# Working along the surface of an ArsR regulator

The binder in this study covered a patch of an ArsR family transcriptional regulator from Faecalicoccus. Part of the patch was helical, and part came from a neighbouring pair of strands and the loop between them. It offered a mixture of charges, small hydrophobic spots and exposed backbone.

The target sequence: MSKVDNSLQEACKKRIEDLRKDFLSLRTVFLALGDETRQLILLTLLEQEPKELRVNELAQHTYLSRPDVSHHLQILKNAGLLELRKEGTKNYYSIKKETMIFYQMKEMFSKIECTIRDKQNQDQ

The starting design, a 94-residue minibinder: EEEEEEEEEEEALLRRFRRIAIALLKFLRDFGIELNEYQRKSLEIFAEGFGDDDMVEDLKEVLQQLKKELRPDIFEALMKVVREEEEEEEEEEE

Structure prediction before any mutation:
């Protein structure tokens, strides 16, 4: 095998390792988004922008108890998808406005797509 | 100034509820008392710092449910723990 072939094999190995790191770094985000209730909460918050919502308001939209909704909100917040603003005894939730998470997901999916396309070209 | 003092009192109330929730969870665990999901989530939300005034009613409801579910002597022991946490906060403020 030529030096060029070995270099391409090493570059492909590195891309797969980079994707492994991407999956690990985004694991919590994928777990948080993989629930129907959390998807509904996220959509409700997006629909209500720029209004921040409290637990009671979100419970009305989801027909869940306040502790159940608060539990889901904590999961979304811990994943970096929501902001919590505290004002005295009141908690206000909104979509985290300056997050790189969705950009990172887009870049990871682009890497996967490019890898699939590159392997198809190698068959030719 | 009055708004700042009111906010500090409100935040102190939530810190008190957080300490109470932590103490309640410890007591219930130590006595081997099982909680339903509503009771557990209500206490954990406050213990973890996510409680707010919308959820104070859920904390009160948990206590009412436990009053009905537990032997009176056990519930009184639990309430003594709650009162001790309230007294510690008052002493620190003085």

A script chose the mutations, and each mutant was built on and compared with the best design so far, called the reference. All structures and outcomes here came from computer prediction, and none was measured at the bench.

## 1. S42A

S42, in the binder's second helix, only grazed target P67. With alanine there, the design ranked about the same, and the mutation was not kept. A42 sat more snugly against the proline, but apparently too little changed to matter.

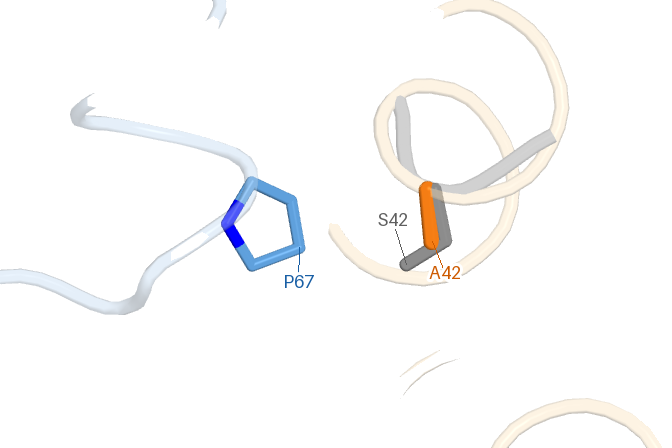
S42A beside target P67, with the old side chain in gray, the new one in orange and target residues in blue. Here and below, any dashes link polar atoms that lie close in one sampled model; the discussion ignores those that don't recur across predictions.

## 2. G49R

G49 lay in the binder loop between helices 2 and 3, where its backbone hydrogen-bonded to target K86. Predicted affinity fell with arginine. The backbone bond survived and the side chain found no partner, so the contacts did not explain the drop. The loop may need glycine's flexibility.

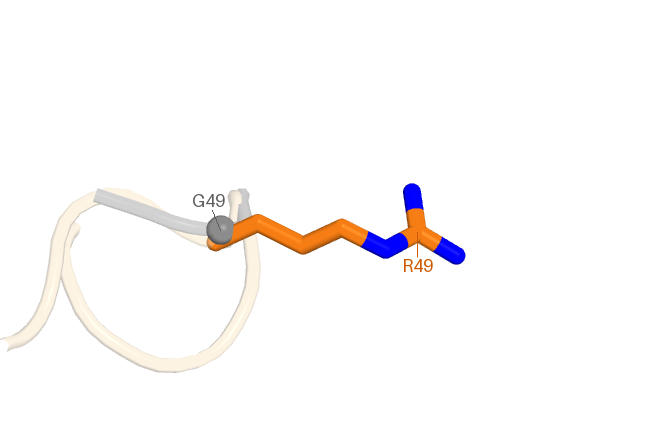
G49R, with no target residue near enough to be drawn.

## 3. K41I, S42I and F50H

Binder K41 lay against target P67, D68 and H71, forming a salt bridge with D68, while S42 brushed P67. In the loop, F50 rested on target Q74, K77 and L84, and its backbone bonded to N91.

This mutant ranked far worse, and could not be placed reliably on the target. Adjacent β-branched residues may have crowded the helix, or histidine may have been too polar to replace phenylalanine, but the effects could not be separated.

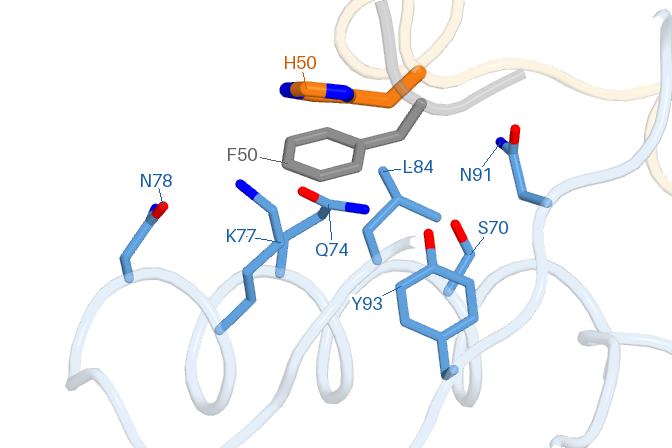
F50H among target residues including Q74, K77, L84 and Y93.

## 4. K41L

Here binder K41, with its salt bridge to target D68 and contacts with P67 and H71, was changed alone. Predicted binding was stronger, and the mutant became the reference.

L41 touched the same residues without the salt bridge, and binder E37 now sat near the like-charged D68. Leucine's nonpolar surface against the proline and histidine rings probably outweighed an exposed ion pair, which often contributes little in water.

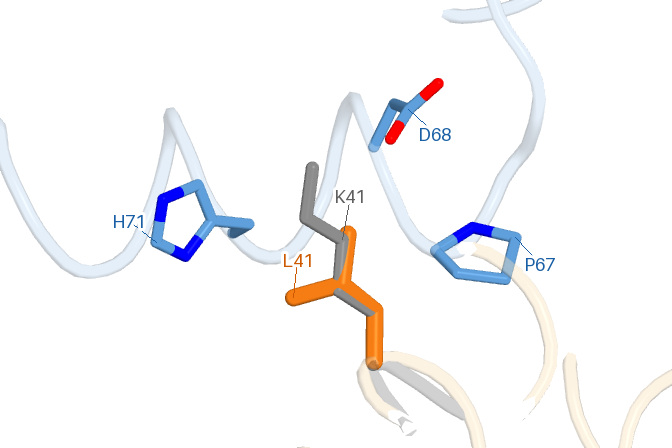
K41L with target P67, D68 and H71.

## 5. L14M, D54E and V81I

L14, in binder helix 1, touched target T89, while V81 in helix 4 had no lasting target contact. Binder D54, early in helix 3, formed a salt bridge with target R54, touched N56 and bonded to its backbone, and used its own backbone to bond to R66.

Predicted affinity rose, and all three mutations were carried forward. M14 still touched T89, and I81 stayed off the interface. E54 kept the aspartate's interactions while also lying along target R54 and V55. Binder G51 gained a backbone bond to target N91, although binder D53 lost its salt bridge to K90. Glutamate's longer reach is a plausible explanation, but it was not tested alone.

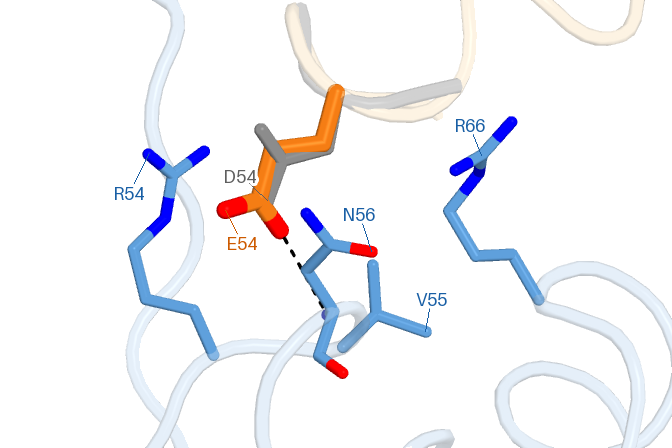
D54E with target R54, V55, N56 and R66.

## 6. E48D

E48, at the end of binder helix 2, made glancing contact with target Q74. Shortening it left predicted affinity essentially unchanged, and the reference stood. D48 touched Q74 just as lightly, suggesting that little depended on this side chain's length.

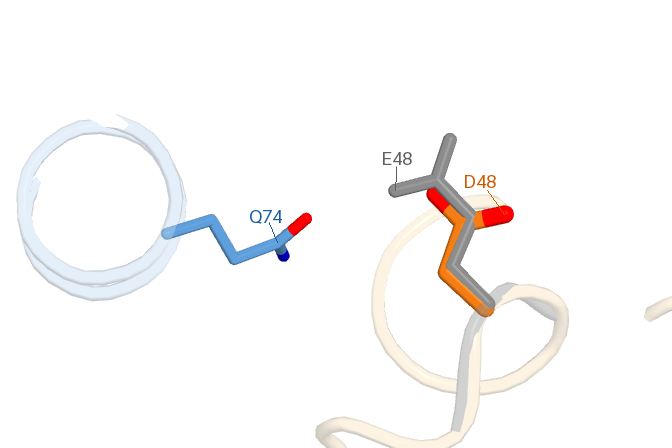
E48D next to target Q74.

## 7. E10L, Y38M and F50L

Binder E10 rested on the target's loop at G88 and T89, Y38 on S65 and P67, and F50 on Q74, K77 and L84. The combination ranked worse.

M38 preserved the tyrosine's contacts, but L10 lost G88, and L50 lost K77 and L84. Leucine may have been too small to span the surface under the aromatic ring, though the other mutations could share the blame.

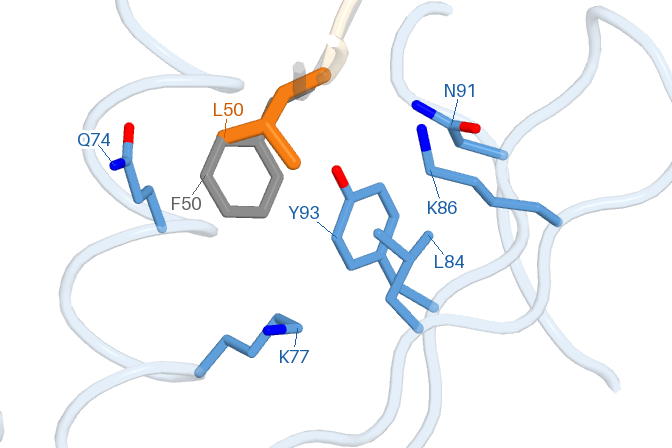
F50L with nearby target residues including Q74, K77 and L84.

## 8. E37D, I45Y and E57F

In binder helix 2, E37 sat near target D68 and I45 leaned on S70. E57, in helix 3, skimmed target R66. Predicted binding was much weaker for this mutant.

The contacts offered no clear cause. D37 drew away from the like charge, F57 still skimmed R66, and Y45 kept S70 while adding a hydrogen bond to target Y93. Tyrosine's bulk may have hindered the fit, and a new hydrogen bond did not guarantee a better design.

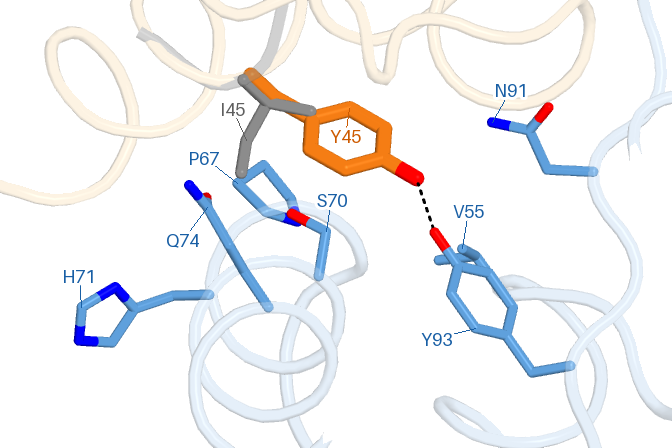
I45Y with target residues including S70, Q74 and Y93.

## 9. G51Q, E54Q and D58P

Binder G51 bonded through its backbone to target N91. E54 formed a salt bridge with target R54, and D58, further along helix 3, formed one with R66 while touching P67.

Predicted affinity fell sharply, and no trustworthy complex emerged. The mutant removed acidic partners of both arginines, replaced a flexible loop glycine and put proline into a helix. Any of these could have been damaging.

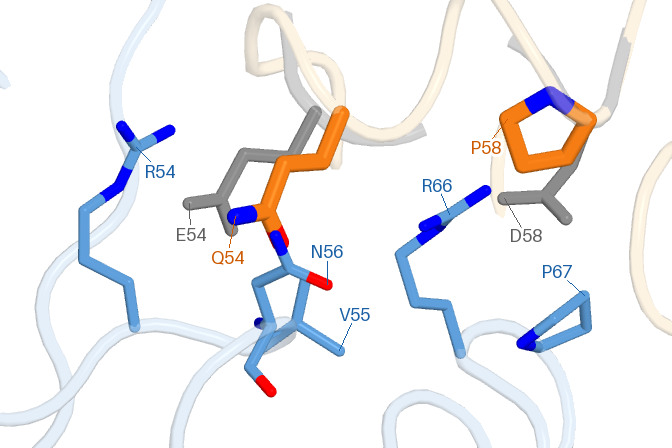
E54Q and D58P, overlaid on the reference's pose, with target R54, V55, N56, R66 and P67.

## 10. I45A

This mutation trimmed binder I45, which leaned on target S70, to a methyl group. The design ranked better and became the reference.

A45 only brushed S70 and Q74, but contacts appeared elsewhere: binder S42 settled against target P67, F50 reached Y93, and E54 bonded to the backbone of target V55. Removing bulk probably let the surfaces seat more closely, a reading consistent with the poor showing of the Y45 mutant.

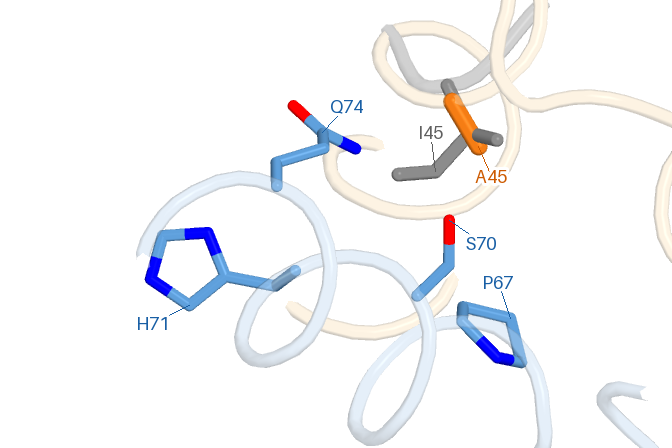
I45A with target P67, S70, H71 and Q74.

## 11. E9K, A12T and M55L

Binder E9 and A12, in helix 1, had no persistent target contacts. M55, in helix 3, nestled among target V55, R66, P67 and S70. Predicted binding hardly moved, and the mutations were dropped.

K9 and T12 remained off the interface, and L55 touched the same residues as methionine. This site seemed to accept either hydrophobic side chain.

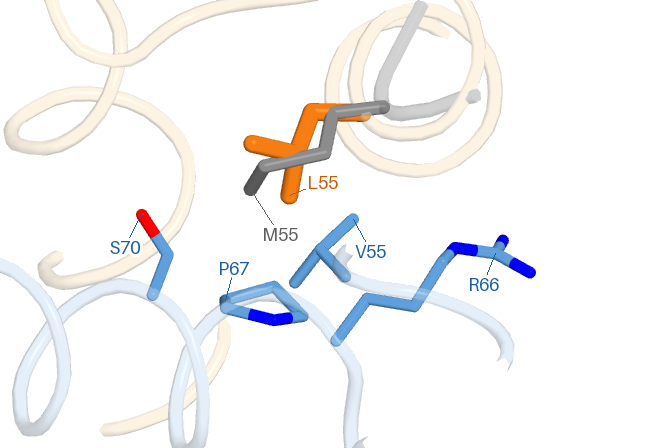
M55L among target V55, R66, P67 and S70.

## 12. K67R

Binder K67, in helix 3, did not engage the target. Arginine ranked about level with it and was not adopted. It made no stable contact either, as expected of a conservative swap outside the interface.

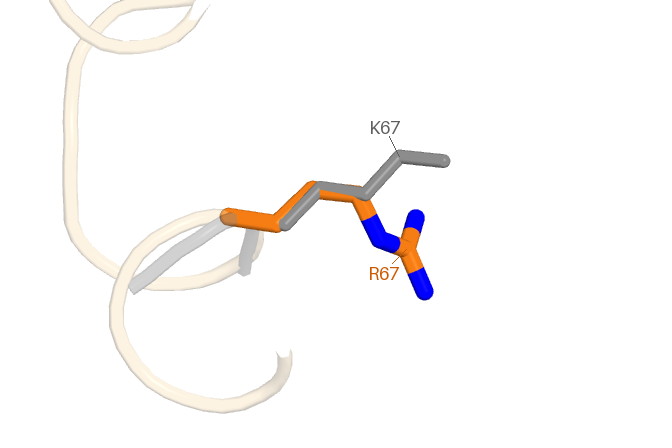
K67R, with no target residue close enough to appear.

## 13. S42V, F50D and E54D

Binder S42 touched target P67, F50 covered Q74, K77, L84 and Y93, and E54 lay along target R54, V55 and N56. Predicted affinity dropped steeply.

V42 still touched P67. D50 hydrogen-bonded to Q74 but gave up the ring's packing, while D54 kept its salt bridge but lost target V55. Binder D58 also stopped resting against R66 and P67. Putting a small, charged residue over a partly hydrophobic patch was a likely cost, though not an isolated one.

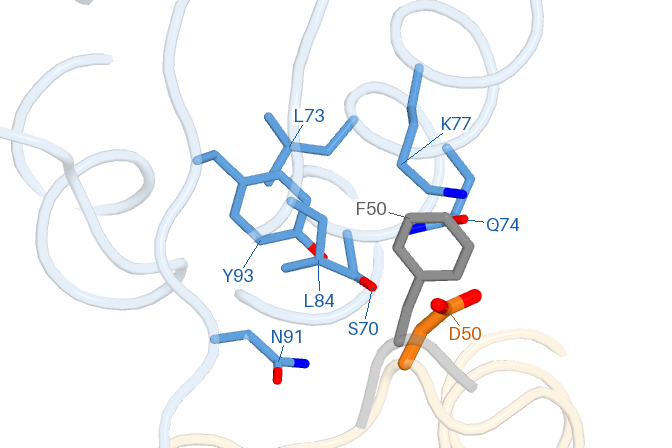
F50D with target residues including Q74, K77, L84 and Y93.

## 14. E37R

This mutation reversed the charge of binder E37, which sat near target D68. Predicted binding stayed about the same, so the reference was retained.

R37 did form a salt bridge with D68. Together with K41L, this suggested that pairing with that aspartate was worth little.

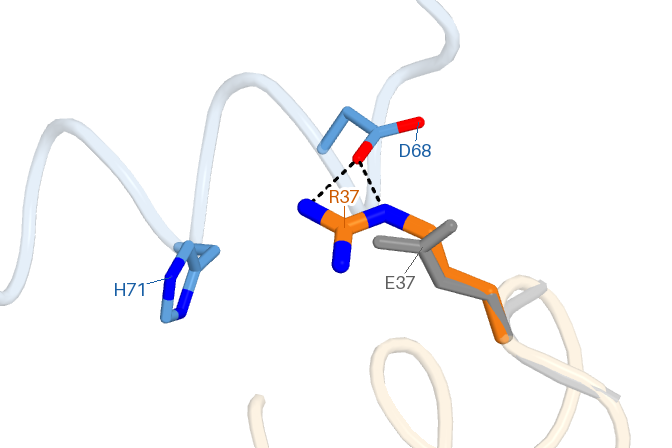
E37R with target D68 and H71.

## 15. D52L

D52, in the binder loop, formed a salt bridge with target R54 and lay against K90 and N91. With leucine, the design ranked far worse.

L52 lost the salt bridge and made only faint contact with T89 and N91. Binder F50 also lost its contact with K77 and its backbone bond to N91. The aspartate probably both matched this basic patch and held the loop in position.

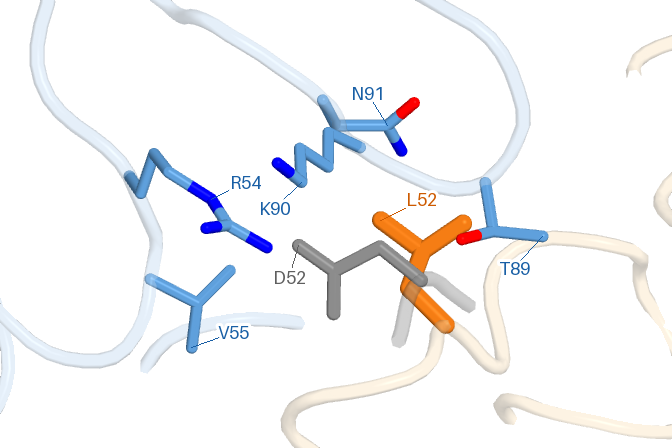
D52L with target R54, V55, T89, K90 and N91.

## 16. E10D, F31E and L63I

Binder E10 touched target G88 and T89, whereas F31 in helix 1 and L63 in helix 3 had no regular target contact. The ranking was effectively unchanged, and none of the mutations was kept.

D10 preserved the loop contacts, and E31 and I63 stayed clear of the target, which probably explained the tie.

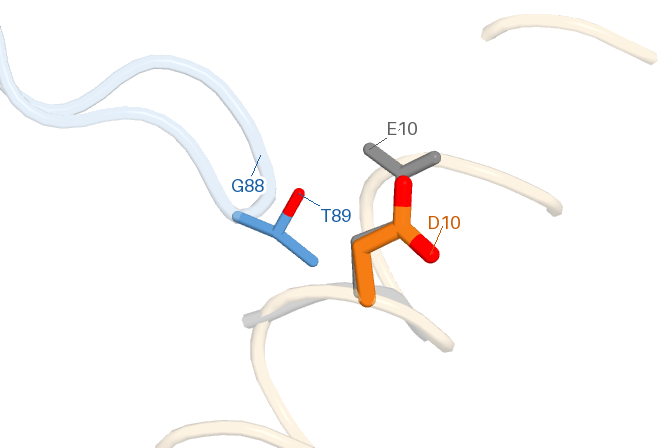
E10D beside target G88 and T89.

## 17. G49A, F50L and D53L

Binder G49 bonded to target K86, and F50 covered Q74, K77, L84 and Y93. D53, at the start of helix 3, formed a salt bridge with target R54 and hydrogen-bonded to T89 through both side chain and backbone.

Predicted binding was far weaker. A49 lost K86, L50 had no lasting contact, and L53 kept only the backbone bond to T89. Binder E10 also came away from the target's loop. The mutations seemed to loosen this whole region, though their individual shares were unknown.

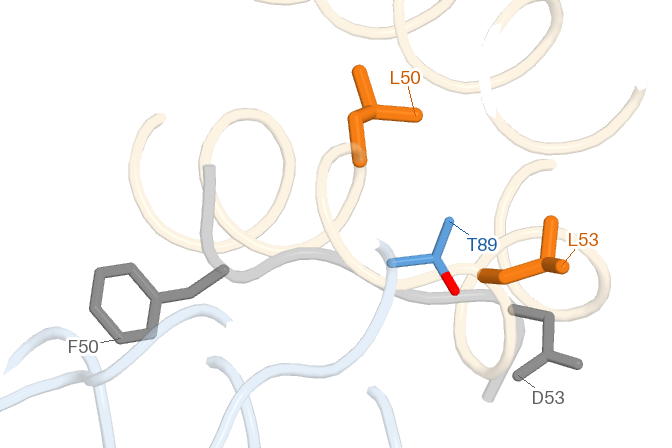
F50L and D53L near target T89, with the reference binder overlaid on the mutant's pose.

## The final design

The best design overall was mutant 10, carrying L14M, K41L, I45A, D54E and V81I. It ranked far better than the start, and its interface was predicted with confidence.

Its sequence: EEEEEEEEEEEALMRRFRRIAIALLKFLRDFGIELNEYQRLSLEAFAEGFGDDEMVEDLKEVLQQLKKELRPDIFEALMKIVREEEEEEEEEEE

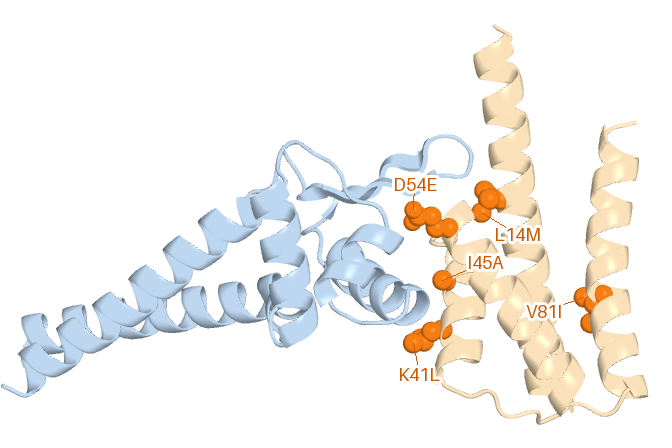
The final complex, with the target in pale blue, the binder in pale orange and side chains that differ from the start as orange spheres.

## What this target wants

The predictions favored a binder whose loop and adjoining helix met the target's arginines with acidic side chains: D52, D53 and E54 at target R54, and D58 at R66. D52 had the clearest support, since it was changed alone. Beside it, glycines at 49 and 51 made backbone bonds to target K86 and N91, and aromatic F50 covered Q74, K77, L84 and Y93. Every mutant that replaced F50 ranked worse, although each carried other mutations.

Against the target's helical surface, the predictions favored leucine at binder position 41, a small side chain at 45, and methionine or leucine at 55. Salt bridges to target D68 brought no predicted advantage. The changes to avoid were bulk at binder positions 45 and 49, loss of the ring at 50, and removal of the acids facing the target's arginines.